The surface covered here belongs to a bacterial integrase DNA-binding domain-containing protein, and the sequence shown may be just one domain of it. The site runs across a set of strands and onto neighbouring helices, with lysines and arginines scattered among hydrophobic side chains. The binder is a helical minibinder of 77 residues.

Target: MKLTDLTIKRAKPKEKAYTLADGNGLSLLVDINGSKGWRYRYQFAGKTKMISLGVYPVVTLTEARTKRDEARKLVANGINPSEVRKTEKISAANQIENTFENITREWYEKRVDR

Starting binder: DDESESEEEALRKFYFFIKMVAQDPDFTEEEAFESVLEEHPDLLIGAPNPEELYRRVMRLFREVWAEAQAERAEAAQ

In silico complex, binder last:
Amino acid sequence: MKLTDLTIKRAKPKEKAYTLADGNGLSLLVDINGSKGWRYRYQFAGKTKMISLGVYPVVTLTEARTKRDEARKLVANGINPSEVRKTEKISAANQIENTFENITREWYEKRVDR
Amino acid sequence: DDESESEEEALRKFYFFIKMVAQDPDFTEEEAFESVLEEHPDLLIGAPNPEELYRRVMRLFREVWAEAQAERAEAAQ
């Protein structure tokens, strides 16, 4: 069942995160805090995979569908969409301090309480 | 401060993506973690100890995943 702009605009947060499907692997996750994120689910090399396509409304329904269709073409040609994104990010990478190091250490220390 | 805001956003995106995958019952834990790593291809770049960071990220993922699975099991009852 295809989404409409109206359905997305009216989607309200619930007690639990839920999804609204558009078809062909595209769906919108509505988080409990009201955040709405686009995701594309696909099969590649015998495994289920998912990539994020951005956040609504910054990424509109039309833009999400375009990104989904581009990713579908890559998969059809035997190219993993996540690898294309990985190459672009790594080629732009520099010596900036790693934010995951700081965030995961703080989280881990809070959880490992005596 | 620009670093603090970037770190908060990075953490928010990390948790949000895990929630996206955890909502899909067709994912195995292994497949989900692989998708999380692929979503963050720069994860280990610049880390002082990449192996230790990888283990911490894996443990964080497993905790969030377990919470999401417990919530799904509770809702099914």

All structures and changes in binding come from computer prediction, with nothing measured at the bench. Each round mutates the best design so far, the incumbent, and is judged against it.

Evaluate D26K: is it predicted to be a better binder, a worse one, or equivalent? Better. In the loop after the binder's first helix, D26 forms a salt bridge with target R41. Lysine gives that up and puts like charges close together, but it still packs against R41, and its backbone now hydrogen-bonds to target T48. Elsewhere, binder E29, E39 and E71 gain contacts with target W107, S52 and K16, while binder I45 leaves target A93. These adjustments may outweigh the lost charge pair. D26K enters the incumbent.

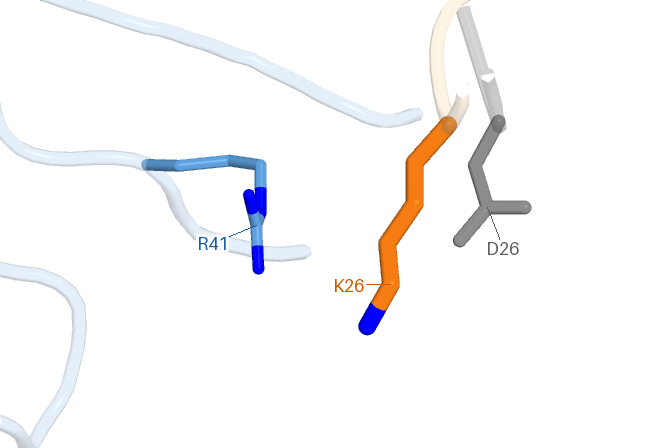
D26K beside target R41, with the old binder laid onto the new pose, the old side chain in gray, the new one in orange and target residues in blue. Dashes in these pictures mark polar contacts in a single prediction; the discussion ignores those that don't recur across predictions.

Is the F17Y/R62P variant predicted to bind the target more tightly than the incumbent? No; modelled binding is far weaker. Binder F17, in the first helix, packs against target M50, I51 and S52, whereas R62, in the third, only grazes the target. The variant has no reliable placement, so its contacts are unknown. Tyrosine may push a hydroxyl into a snug site, or proline may break the helix; the two cannot be separated.

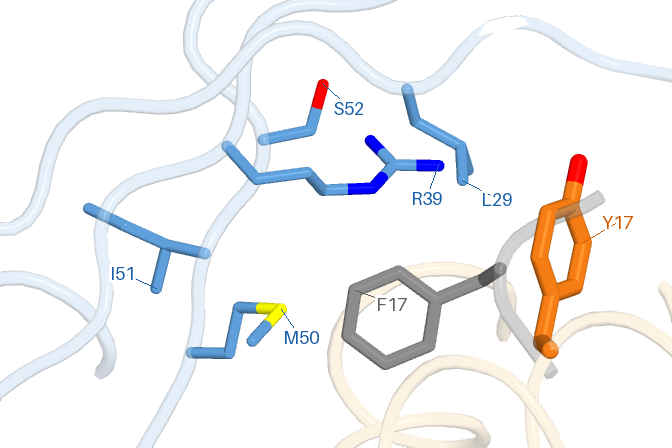
F17Y with target L29, R39, M50, I51 and S52.

Would you keep E38D/G46V/E71D or drop it? Keep it; predicted binding improves. In the binder's second helix, the shorter D38 retains the salt bridge to target K49 and trades a hydrogen bond with target S82 for a bridge to K86. Binder V46 brushes target A93, where glycine had no steady contact, and D71 pairs with target K16 as E71 did. The added charge pair is a plausible source of the gain, but no mutation is tested alone. All three are carried forward.

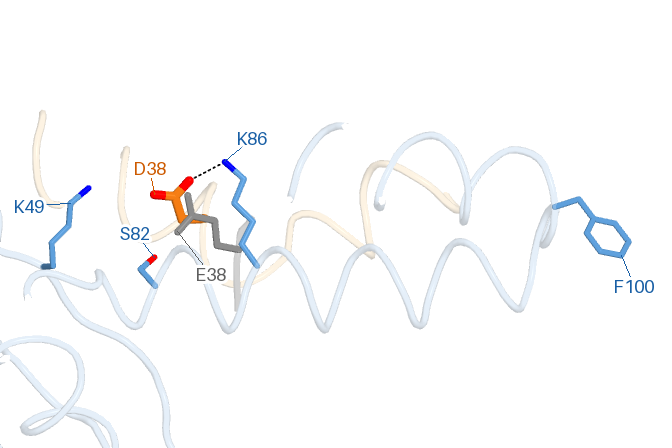
E38D with target K49, S82, K86 and F100.

In what direction, if any, would E3A/S35D/E74A move predicted binding? Sharply downward. No dependable complex emerges. Binder E3 and E74 have no steady contact with the target, while S35, in the second helix, hydrogen-bonds to the backbone of target M50. That makes S35D the natural suspect, though this round alone cannot establish it.

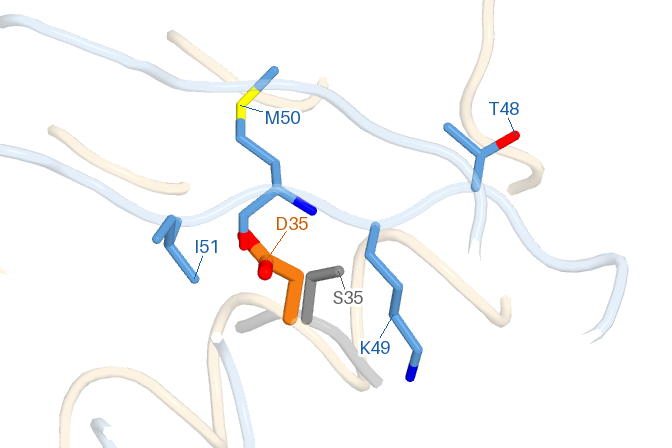
S35D with target T48, K49, M50 and I51, the variant laid onto the earlier design's pose.

Evaluate E34D: better, worse or equivalent in the prediction? Equivalent. From the binder's second helix, E34 forms salt bridges with target K47 and K49. Aspartate, one carbon shorter, loses them and hardly reaches K49. Such pairings between flexible side chains probably add little here. The incumbent keeps E34.

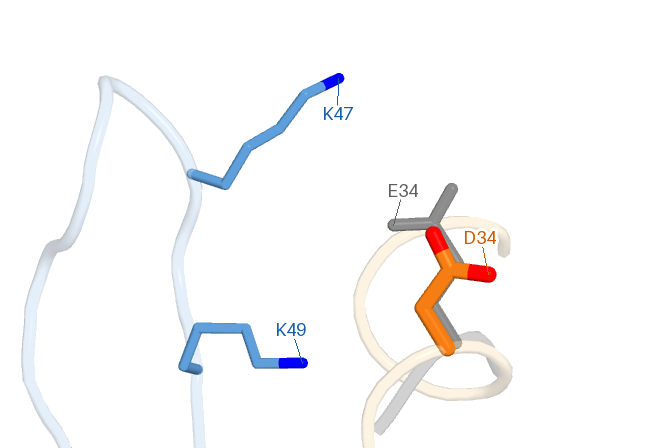
E34D with target K47 and K49.

Is F16L/M20Y/D38N expected to bind more tightly than the incumbent? No; it is predicted to bind much more weakly, and it finds no convincing position on the target. In the incumbent's first helix, F16 lies against target L29, D31, S35 and G37, and M20 against target L29, G37 and R39. Leucine may underfill this patch and tyrosine may crowd it, while D38N removes the charge that pairs with target K49 and K86. Any of these could be responsible.

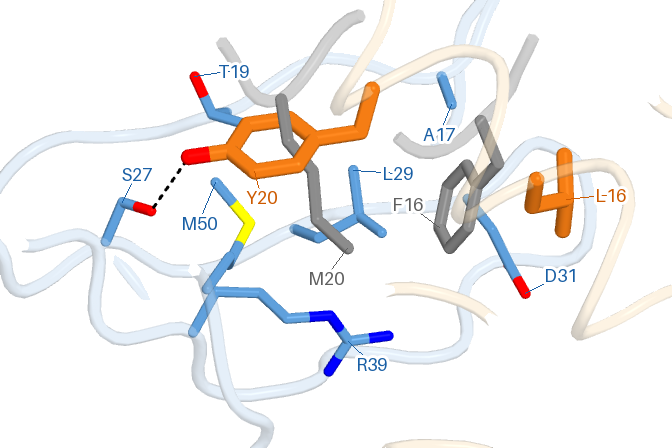
M20Y and F16L with nearby target residues, including L29, D31, R39 and M50.

Would you keep or drop S35D on its own? Drop it; modelled binding suffers badly. The binder's new aspartate preserves the hydrogen bond to the backbone of target M50 and even gains a salt bridge with target K49. However, the binder shifts: its E31 loses packing on target K47 and a hydrogen bond to T48, and its E39 stops packing on target S52. The spot seems to suit a small, neutral side chain. This mutation could by itself account for the result of E3A/S35D/E74A.

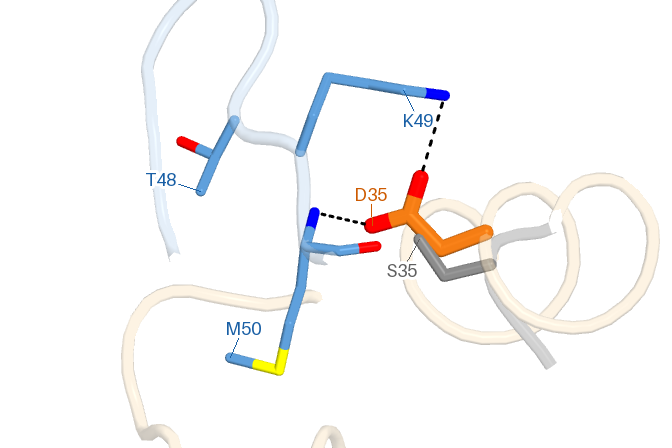
S35D with target T48, K49 and M50.

Which way, if any, would M20Q move computed binding? Steeply downward. Glutamine still touches target L29 and R39, but lacks methionine's packing on target G37 and its backbone hydrogen bond to R39. Nearby, binder K19 stops packing on target D31, and binder D24 loses its bridge to target R39 and its contact with M50. The side chains are similar in length, so the likely problem is a polar amide where the target favors a hydrophobic group.

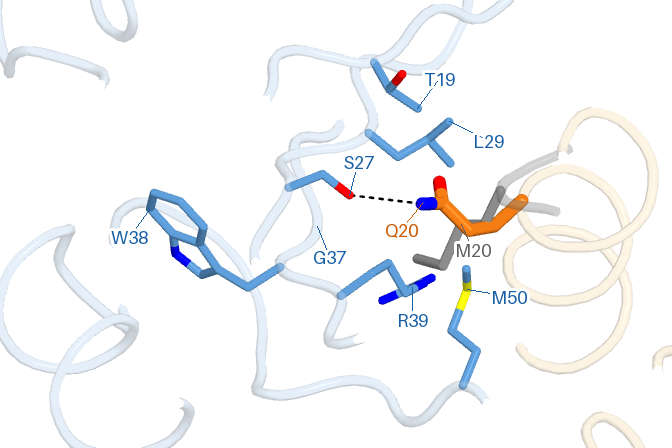
M20Q with surrounding target residues, including L29, G37, R39 and M50.

Evaluate E39L: a better, worse or equivalent binder as modelled? Far worse. Binder E39, in the second helix, packs on target S52 and hydrogen-bonds to its backbone, forms a salt bridge with target R85, and makes a backbone hydrogen bond to target K89. Leucine keeps only a faint touch on R85. The carboxylate appears to tie the binder to both a strand and a helix of the target, which a hydrocarbon cannot do in the same way.

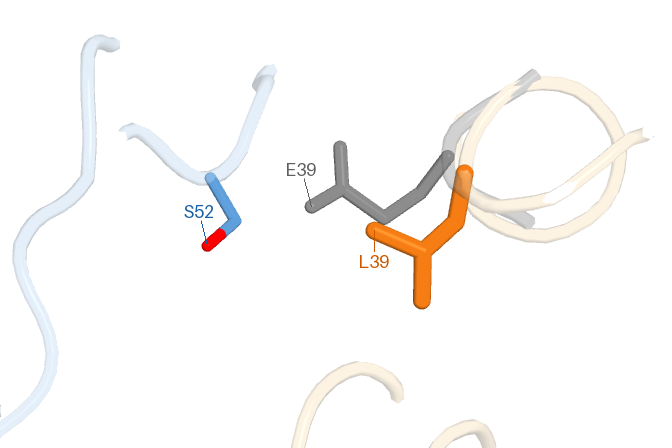
E39L beside target S52, with the old binder laid onto the new pose.

Does E3A/E5L bind more tightly than the incumbent in the prediction? No, computed binding is essentially unchanged. Both positions lie near the binder's N terminus and make no steady contact with the target before or after mutation, which probably explains the indifference. Neither change is retained.

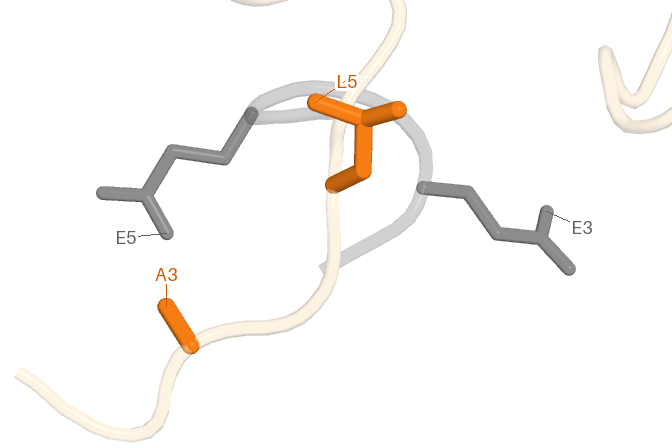
E3A and E5L, with the old binder laid onto the new pose and no target residue near enough to draw.

Would you keep D24I or drop it? Drop it; predicted binding falls a long way. Binder D24, in the loop after the first helix, forms salt bridges with target R39 and R41 and packs against R41 and M50. With isoleucine, the binder cannot be placed with any certainty. A branched hydrophobe presumably leaves those arginines without their acidic partner, and it may also distort the loop.

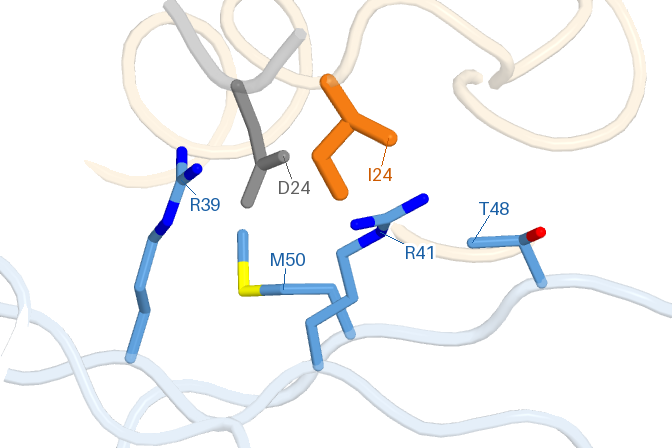
D24I with target R39, R41, T48 and M50.

In what direction, if any, would F17M/F27Y move modelled binding? Strongly downward. Binder M17 keeps phenylalanine's contact with target M50 but loses I51 and S52. In the binder's loop, Y27 stays on target T48, K49 and M50 but loses R41. Binder V21 and D24 also come away from target M50, and binder K26 from target R41; a few new contacts elsewhere do not compensate. The packing around M50 seems to have loosened, though the cost cannot be divided between the mutations.

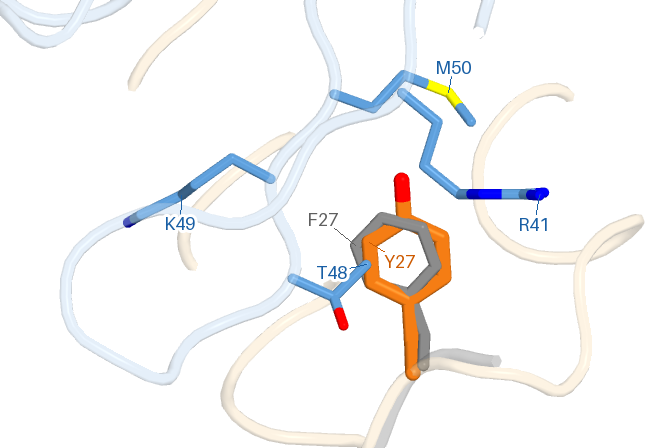
F27Y with target R41, T48, K49 and M50, the old binder laid onto the new pose.

Evaluate E31D: is the predicted binder better, worse or equivalent? Equivalent. Early in the binder's second helix, aspartate still packs on target K47 and hydrogen-bonds to the backbone of target T48, although it gives up glutamate's other contacts with T48. What remains is apparently enough. The incumbent stays as it is.

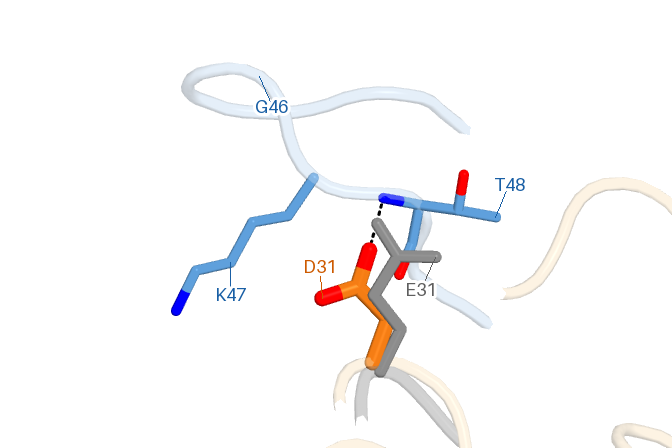
E31D with target G46, K47 and T48.

Is the E74K variant expected to hold the target more tightly than the incumbent? No, predicted binding is about the same. Near the binder's C terminus, neither glutamate nor lysine makes steady contact with the target, so the charge reversal probably has little to act on. It is not carried forward.

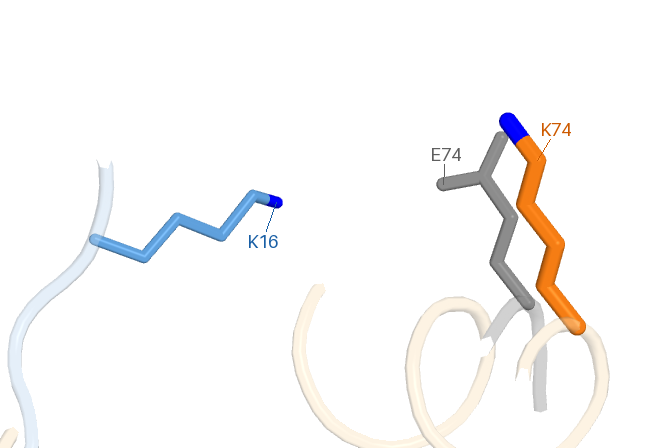
E74K with target K16.

Would you keep or drop Q23T? Keep it; computed binding improves. At the end of the binder's first helix, Q23 packs against target L29. Threonine exchanges this for a hydrogen bond to target R39, the arginine that binder M20 and D24 already engage. A short side chain with a hydroxyl plausibly reinforces that cluster better than a long, mobile amide. Q23T joins the incumbent.

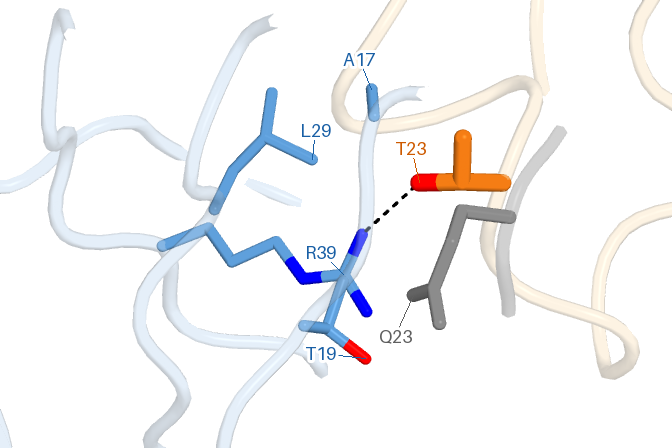
Q23T with target A17, T19, L29 and R39.

Which way, if any, would E39R/L44F move predicted binding? Far downward, with no trustworthy arrangement of the complex. In the incumbent, E39 bonds to the backbone of target S52 and forms salt bridges with target R85 and K89, so arginine would bring positive charge into a positive site. Binder L44, further along the same helix, only skims target F100. Given the E39L result, losing the carboxylate is the likelier cause, but the bulkier F44 may contribute.

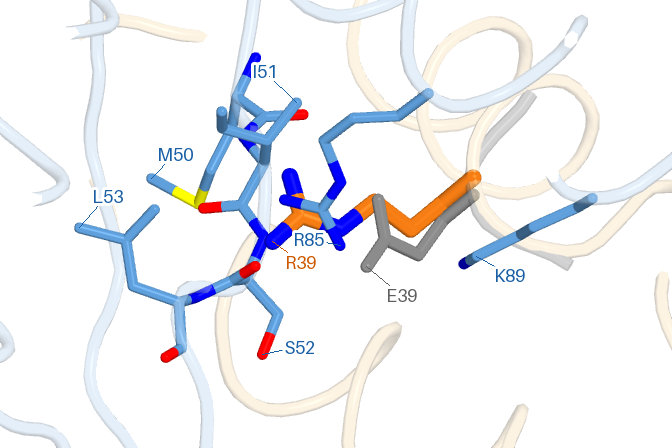
E39R with nearby target residues, including S52, R85 and K89, the variant laid onto the earlier design's pose.

Evaluate P41I/P48K: better, worse or equivalent as computed? Better. In the binder's second helix, P41 packs on target K86, K89 and I90. Isoleucine keeps K86 and I90, and binder I45 regains contact with target A93. Position 48, in the binder's following loop, has no steady target contact as either residue. Replacing the prolines may let the helix settle against the target, but neither mutation is isolated. Both pass into the incumbent.

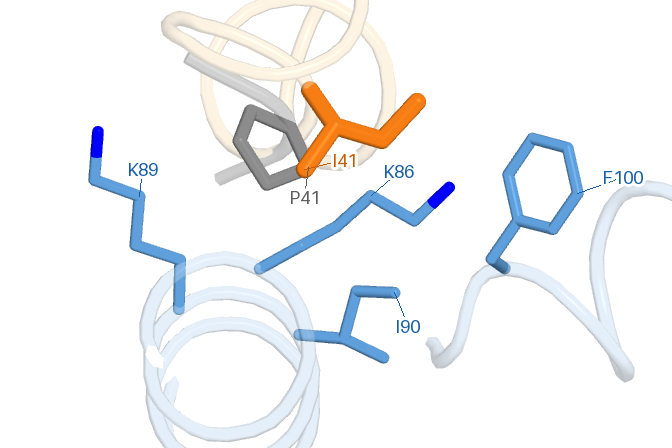
P41I with target K86, K89, I90 and F100.

Is S35D, made on this updated incumbent, predicted to bind more tightly? No; modelled binding is weaker, though the loss is smaller than before. Binder D35 again bridges to target K49 and keeps the bond to the M50 backbone, and binder E31 again loses its packing on target K47. The new charge pair still seems not to repay the cost of fitting aspartate here, so serine stays.

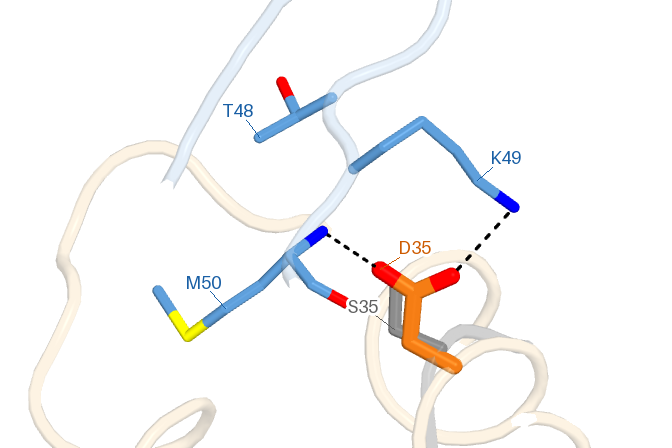
S35D on the updated incumbent, with target T48, K49 and M50.

The best design overall carries Q23T/D26K/E38D/P41I/G46V/P48K/E71D. It is predicted to bind far better than the starting binder, and its interface is modelled with confidence.

Final binder: DDESESEEEALRKFYFFIKMVATDPKFTEEEAFESVLDEHIDLLIVAKNPEELYRRVMRLFREVWAEAQADRAEAAQ

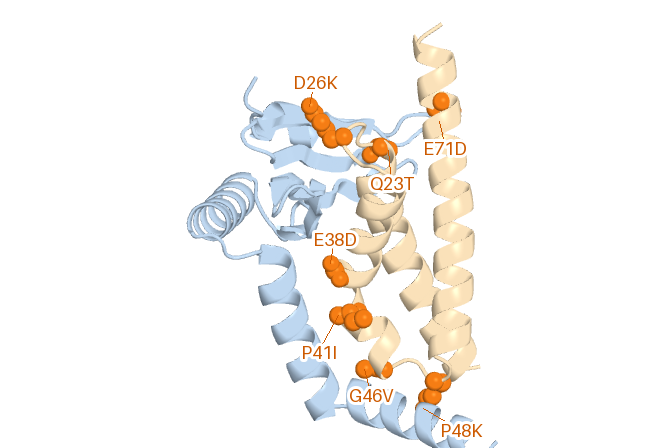
The whole final complex, with the target in pale blue, the binder in pale orange and the side chains that differ from the start as orange spheres.

The predictions favor a hydrophobic centre on the target's strands, with binder F16 and M20 over target L29 and G37, and binder F17, V21 and F27 around target M50. The evidence is clearest for M20, since the phenylalanines are changed only alongside other mutations.

Around that centre, they favor an acid at binder position 24 for target R39 and R41, threonine at 23 for R39, a small serine at 35 for the M50 backbone, and glutamate at 39 for S52, R85 and K89. On the target's helical side, the best design offers D38 to target K49 and K86, and the hydrophobic I41, I45 and V46 to the stretch around target I90 and A93, although their separate contributions are unknown. Binder positions 31 and 34 tolerate a shorter acid, and 3, 5 and 74 accept the changes tried.

The predictions argue against a polar amide at binder position 20, aspartate at 35, and removing the acid at 24 or 39. They also discourage adding acids merely because the target is basic: lysine outdoes aspartate at 26, and the extra salt bridge from 35 comes with weaker modelled binding.